# Fitting a minibinder to ribosomal protein uS9

The surface in question on bacterial small ribosomal subunit protein uS9 spanned several β-strands and their neighbouring helices and loops. It was rich in arginine and lysine, interspersed with aromatic and aliphatic side chains.

Target sequence: MNLSSRTYATGRRKTAIARVWLEPGKGDFIINRQPLEHYFERETARMIVQQSLKLLEVADRYNVIATCRGGGKSAQAEAVRHGVSRALCEVDPESRSVIKKAGFLTRDARKKERKKCGQPGARKRFQYSKR

Starting binder, a helical design of 94 residues: GLAALYDKFADLIDLYKRDPQGAYRRIKAMPPEGQVQALATLVGLMAEIDDDDIGPDEYEEMLRVIDQVVLLLIREHGYDADELWEEIWDYIEQ

Computed backbone of the complex, before any changes:
């Protein structure tokens, strides 16, 4: 009766927030009380949420129970990935360096780079032509 | 809604940004209903805050405090995890 084997982590991407529980299991992945395939209809989002588990080759060793709100589906998928990645680091501290090098623990580098690219005001975002 | 939470918890938000663990200690001293509202405030704040307004060290500690309050409510005050999550979002979205 080891119910305390669950590991919790909050994940975030932009305005999306995810609550992630990771527990030993056979690979179940539930998001917002739905199977992964029902909640994330796009294949790319389904791949994103599983990336850190697949990187460590442990996708069939853990169940993930997550809820997420805010942002769009793409940001939610990344928020879930962030939460799963943080939970994996708690469960297996040796995996932290691998997960970090893959970029699953850090903020979006593209947003930081865009800020540097002459973001004195919002208008600078259109200097690459139209949009 | 979130504006009401920000107004009610303005001092806590200021502390959270400067000293996340100090904010946790203040939340821990609240009655459980206050802890839920404080948690909703922190979650809503993290959903709205600009990545450019947080340093990387503060970002990680702020998320850690959210984790701590969630576990506090579940493990020490007996909240159901799913019901807690729905209650938090009810506060944010009202």
């Amino acid at each position: 009766m080891n119910l305390s084997s669950r590991t919790y982590a909050t994940g975030r991407r932009k305005t999306a927030i995810a609550r992630v529980w990771l527990e030993p299991g056979k690979g179940d992945f539930i998001i917002n009380r739905q199977p992964l395939e029902h909640y994330f209809e796009r294949e790319t989002a389904r791949m994103i949420v599983q990336q850190s588990l697949k990187l460590l080759e442990v996708a069939d060793r853990y169940n993930v129970i997550a809820t997420c709100r805010g942002g769009g589906k793409s940001a939610q998928a990344e928020a879930v990935r962030h939460g799963v990645s943080r939970a994996l680091c708690e469960v297996d501290p040796e995996s932290r360096s691998v997960i970090k090098k893959a970029g699953f623990l850090t903020r979006d580098a593209r947003k930081k780079e865009r800020k540097k690219c002459g973001q004195p005001g919002a208008r600078k975002r259109f200097q690459y032509s139209k949009r | 809604g979130l504006a009401a939470l920000y107004d009610k918890f303005a001092d806590l938000i200021d502390l959270y940004k400067r000293d996340p663990q100090g904010a946790y200690r203040r939340i821990k001293a609240m009655p459980p209903e206050g802890q839920v509202q404080a948690l909703a405030t922190l979650v809503g704040l993290m959903a709205e805050i600009d990545d450019d307004d947080i340093g990387p060290d503060e970002y990680e500690e702020m998320l850690r405090v959210i984790d701590q309050v969630v576990l506090l409510l579940i493990r020490e005050h007996g909240y159901d995890a799913d019901e807690l999550w729905e209650e938090i979002w009810d506060y944010i979205e009202q």

Every structure here was modelled, and every ranking was a prediction drawn from those models rather than a measurement. Each step altered the working design, the best so far, beginning with a binder that could not be reliably placed on the target.

## 1. Glu60 and Leu71

Swapping glutamate 60 to lysine and leucine 71 to methionine, both in binder helix 4, ranked worse. Neither version had a dependable pose, so contacts could not explain the decline. The starting design stayed.

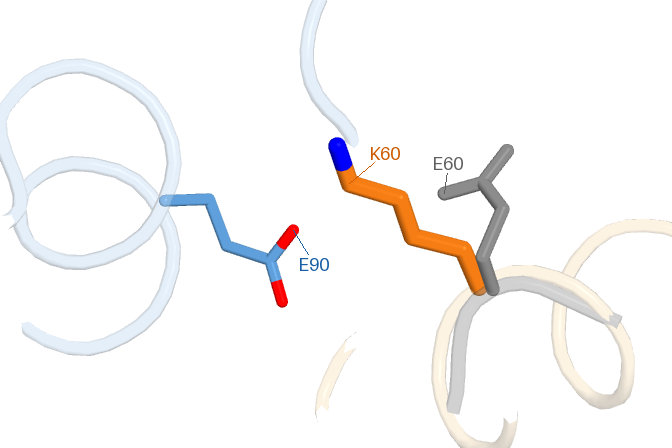
Glutamate 60 to lysine near target Glu90, with the old binder laid onto the new pose (old side chain gray, new orange, target blue). The close-ups each come from a single predicted structure, whose polar contacts are dashed; the description keeps to bonds found in a majority of the models.

## 2. Tyr59

Changing tyrosine 59 to glycine in helix 4 ranked far better and gave a new working design. The binder now had a credible pose, although Gly59 made no lasting contact itself. The bulky ring had plausibly kept the helix from settling against the target.

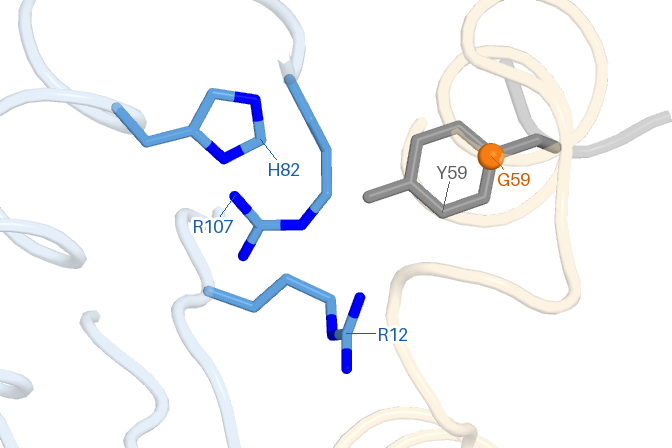
Tyrosine 59 to glycine, with target Arg12, His82 and Arg107.

## 3. Ile13 and Lys17

With isoleucine 13 to valine and lysine 17 to glutamine in helix 1, the design ranked better, and both swaps were kept. Neither residue at 13 engaged the target. Lys17 had only grazed target Tyr128, whereas Gln17 lay against target Phe126 and hydrogen-bonded to its backbone. That bond, or shedding a positive charge near a basic protein, may have helped, but the swaps were not tested separately.

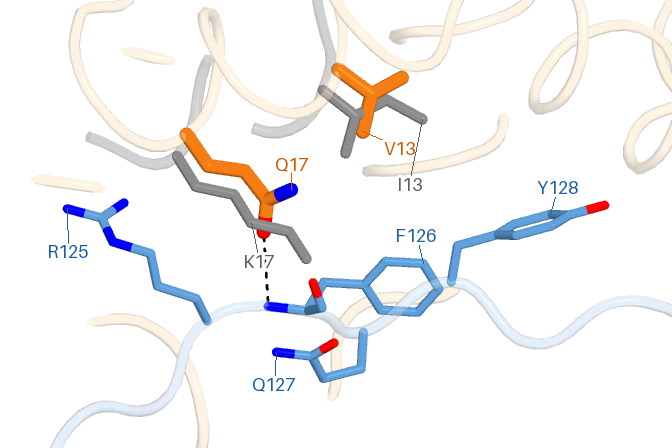
Lysine 17 to glutamine and isoleucine 13 to valine, with target Phe126 and Tyr128.

## 4. Ala47 and Asp82

Alanine 47 to leucine in helix 3, with aspartate 82 to asparagine in helix 5, ranked far worse and was discarded. Ala47 had rested on target Ile17, and Asp82 had formed salt bridges with target Arg19 and Arg33. No reliable pose remained, perhaps through crowding, the lost charge or both.

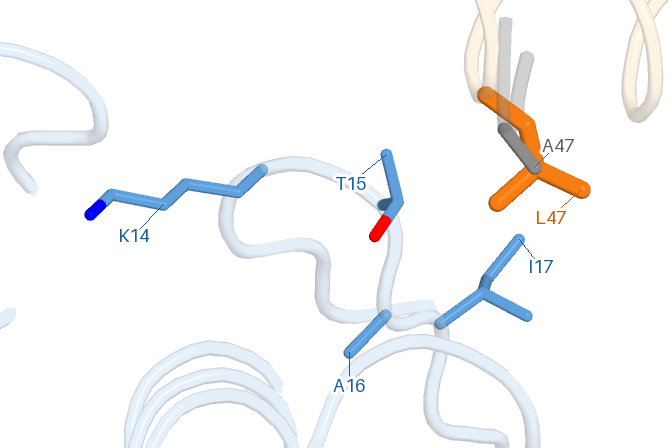
Alanine 47 to leucine beside target Thr15 and Ile17.

## 5. Tyr6 and Pro56

Tyrosine 6 to isoleucine in helix 1 and proline 56 to leucine in helix 4 together ranked worse and were dropped. Position 6 still touched target Tyr128, while position 56 moved from target Thr106 to Arg107. Binder Asp51 traded packing against target Arg107 for Lys14. More distant losses may have mattered: binder Val43 left target Ile17, and binder Glu86 lost its salt bridge to target Arg69.

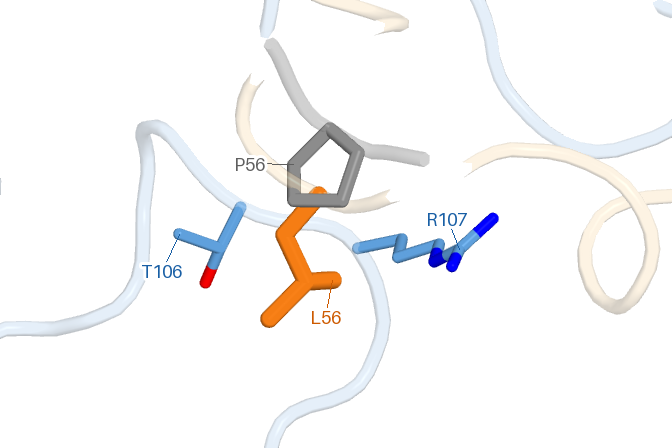
Proline 56 to leucine, with target Thr106 and Arg107.

## 6. Asp67

The single swap of aspartate 67 to isoleucine in helix 4 ranked far worse. Asp67 had nestled against target Tyr8 and Ala9, hydrogen-bonded to both backbone and side chain of Thr10, and paired with Arg86. Isoleucine offered no polar group for those bonds, which probably explained why the binder could no longer be placed. Aspartate stayed.

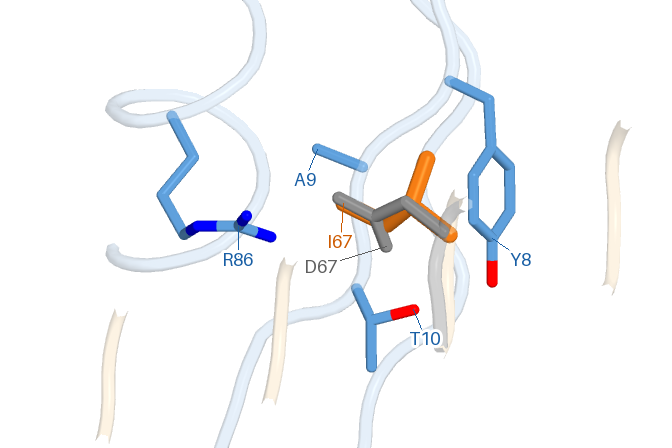
Aspartate 67 to isoleucine, overlaid on the earlier pose, with target Thr10 and Arg86.

## 7. Gln17 and Asp67

Combining glutamine 17 to tyrosine with aspartate 67 to methionine ranked far worse, and neither was kept. The pose became uncertain. Methionine, though flexible, could not reproduce the carboxylate's bonds to target Thr10 and Arg86. Giving up the glutamine's hydrogen bond to target Phe126 may have added to the cost.

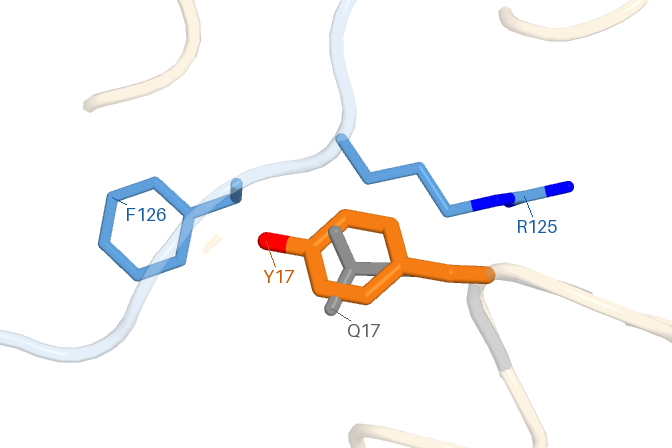
Glutamine 17 to tyrosine, overlaid on the earlier pose, with target Arg125 and Phe126.

## 8. Asp52 and Asp67

Aspartate 52 to glutamate in a binder loop, with aspartate 67 to glutamate, ranked far worse and was rejected. Both charges survived, yet no convincing pose did. An extra methylene may have misaligned position 67 against target Thr10 and Arg86, or upset the salt bridge from position 52 to target Arg107. Charge alone was apparently insufficient.

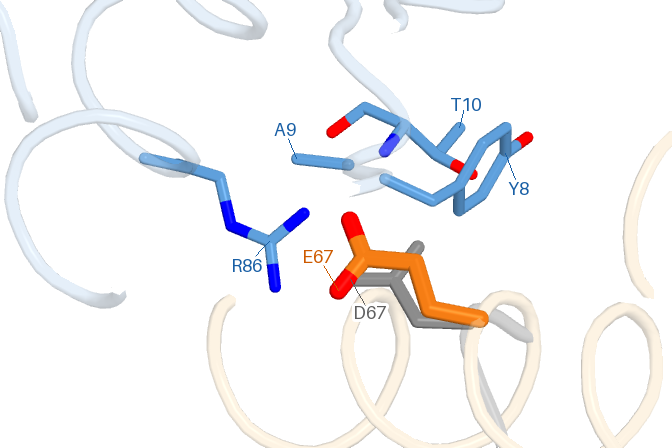
Aspartate 67 to glutamate, overlaid on the earlier pose, with target Thr10 and Arg86.

## 9. Asp53 and Val70

After aspartate 53 to tryptophan in the loop and valine 70 to tyrosine in helix 4, the design ranked about the same. Either residue at 53 only skimmed the target's tail around Arg123. Tyr70 kept the contact with target Tyr8 and added packing and a hydrogen bond to Arg19. Binder Asp51 gained a hydrogen bond to the target's Lys14 backbone, while binder Ile49 left target Phe126. The new contacts brought no net benefit, and neither swap was kept.

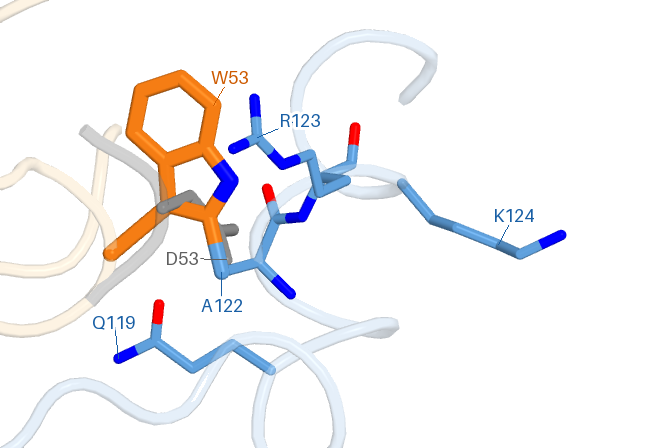
Aspartate 53 to tryptophan, with target Gln119, Ala122, Arg123 and Lys124.

## 10. Glu60 and Ala81

Glutamate 60 to histidine, paired with alanine 81 to leucine in helix 5, ranked far worse and was set aside. Glu60 had formed a salt bridge with target Arg86, and the Ala81 backbone had hydrogen-bonded to target Arg19. The variant lacked a trustworthy pose, possibly because mostly neutral histidine forfeited the charge pair or because leucine needed too much room.

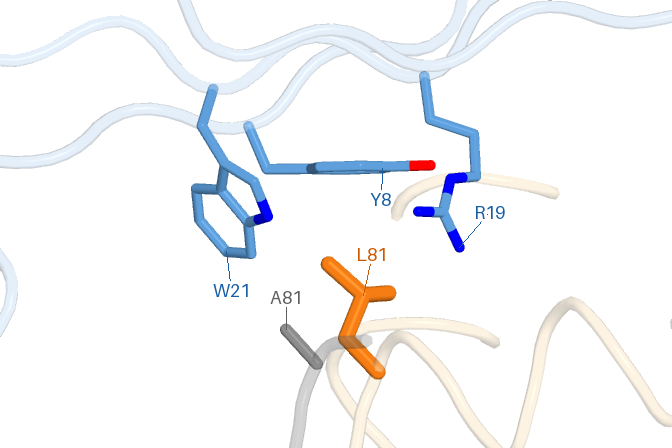
Alanine 81 to leucine, with target Tyr8, Arg19 and Trp21.

## 11. Ala47

On its own, alanine 47 to glutamine ranked worse, so alanine remained. Gln47 still touched target Ile17 and also reached Thr15, hydrogen-bonding to its backbone. However, binder Val43 lost target Ile17, and binder Trp85 lost target Thr67. The longer side chain seemed to pry other contacts apart, consistent with the crowding suspected in step 4.

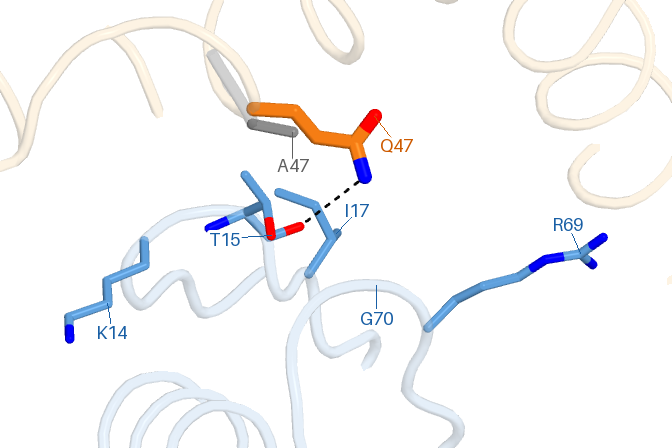
Alanine 47 to glutamine, with target Thr15, Ile17 and Arg69.

## 12. Pro56 and Gly59

Proline 56 to tyrosine and glycine 59 to glutamate ranked better, and both entered the working design. Tyr56 retained the contact with target Thr106 and reached Glu113, while Glu59 lay against target Arg12 in a salt bridge. The pose shifted, and binder Asp51 gained packing and a hydrogen bond to the backbone at target Lys14. A flexible acid seemed to fit position 59 where the original ring had not, though neither swap could take sole credit.

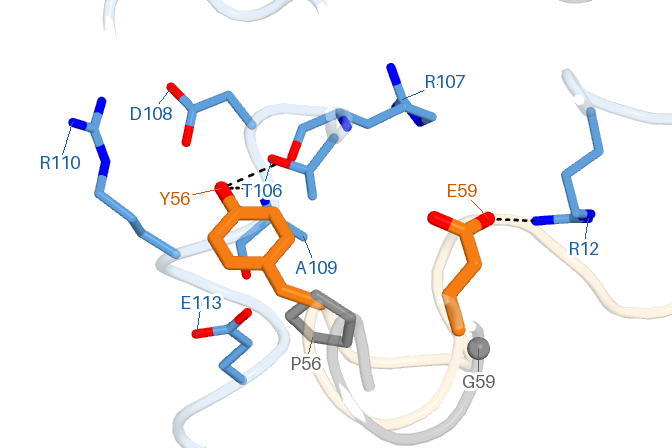
Proline 56 to tyrosine and glycine 59 to glutamate, with target Arg12, Thr106 and Glu113.

## 13. Asp14 and Gly34

Aspartate 14 to glutamate in helix 1 and glycine 34 to glutamate in helix 3 left the ranking essentially unchanged. Neither position held a stable contact before or after, so the added negative charge apparently lacked a partner. The swaps were not carried forward.

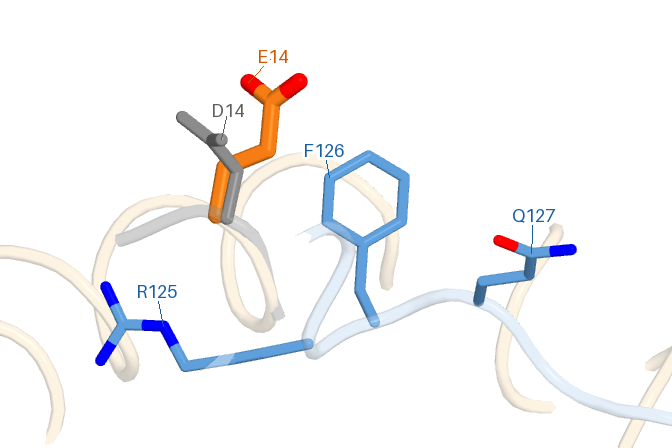
Aspartate 14 to glutamate, with target Arg125, Phe126 and Gln127.

## 14. Ile49 and Tyr56

A variant carrying isoleucine 49 to leucine in the loop and tyrosine 56 to aspartate ranked worse and was dropped. Leu49 kept its backbone hydrogen bond to target Arg12 and touched Phe126. Asp56 exchanged contact with target Glu113 for a salt bridge to Lys112. As the pose moved, the binder's Ile54 backbone bonded to target Arg107, but binder Asp51 lost target Lys14 and binder Glu59 no longer nestled against target Arg12. These losses may have outweighed the gains.

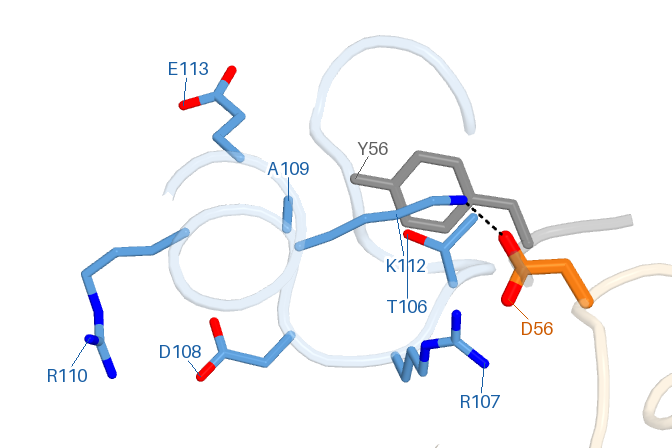
Tyrosine 56 to aspartate, with target Thr106, Lys112 and Glu113.

## 15. Val43 and Trp89

Valine 43 to alanine in helix 3, with tryptophan 89 to phenylalanine in helix 5, ranked far worse and was discarded. Both smaller side chains lost target Ile17, although Phe89 still met Arg69. Binder Trp85 also came away from target Thr67 and Cys68. The likely cost was poorer burial of this hydrophobic patch.

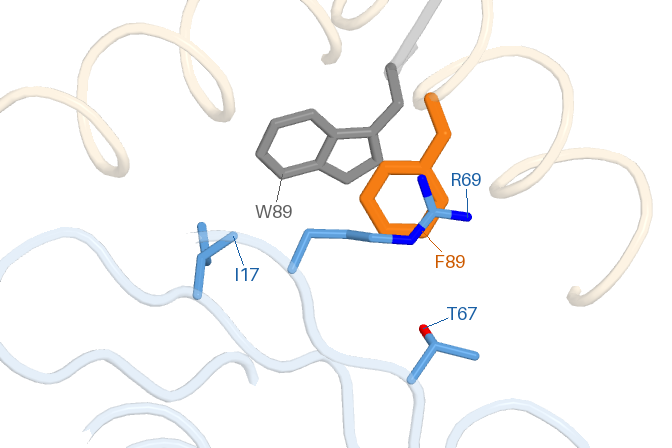
Tryptophan 89 to phenylalanine, with target Ile17, Thr67 and Arg69.

## 16. Ile49 and Arg75

With isoleucine 49 to lysine in the loop and arginine 75 to glutamine in helix 4, the design ranked worse, and neither swap was kept. Position 49 retained its backbone bond to target Arg12, and position 75 merely brushed target Leu3 instead of Arg6. The pose shifted, adding a salt bridge from binder Arg64 to target Glu90. These contacts did not explain the decline, though Lys49 may have been repelled by the basic surface.

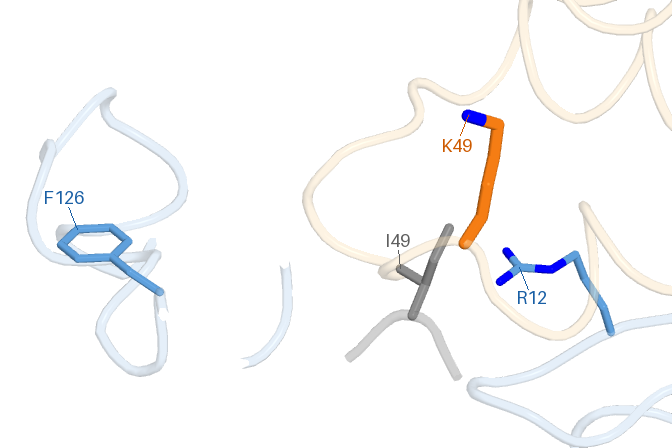
Isoleucine 49 to lysine, with target Arg12 and Phe126.

## The resulting design

The best design came from step 12 and ranked far better than the start, with a confidently predicted interface. It carried Val13, Gln17, Tyr56 and Glu59, although Gln17 was no longer among its steady contacts.

Final sequence: GLAALYDKFADLVDLYQRDPQGAYRRIKAMPPEGQVQALATLVGLMAEIDDDDIGYDEEEEMLRVIDQVVLLLIREHGYDADELWEEIWDYIEQ

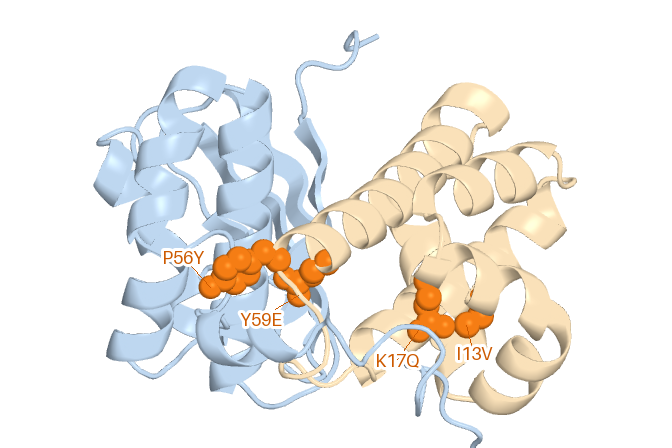
The whole final complex, with the target pale blue, the binder pale orange and side chains differing from the start as orange spheres.

## What uS9 wanted from a binder

The predictions favored precisely placed acids. Binder Asp67, facing target Thr10 and Arg86, was the clearest case, since every variant replacing it ranked far worse. In the final model, binder Asp51 and Glu59 also paired with target Arg12, Glu60 with Arg86, Asp82 with Arg19 and Arg33, and Glu86 and Glu93 with Arg69.

They also favored snug nonpolar packing. Binder Val43, a small Ala47, Trp85 and Trp89 surrounded target Ile17, while binder Val70, Leu71 and Ile74 covered target Tyr8 and Trp21. Tyrosine suited binder position 56 alongside Glu59.

The models argued against tyrosine at binder position 59 and larger residues at 47. On the weaker evidence of paired swaps, they also disfavored shrinking 43 and 89, removing the acids at 60 and 82, and placing lysine at 49.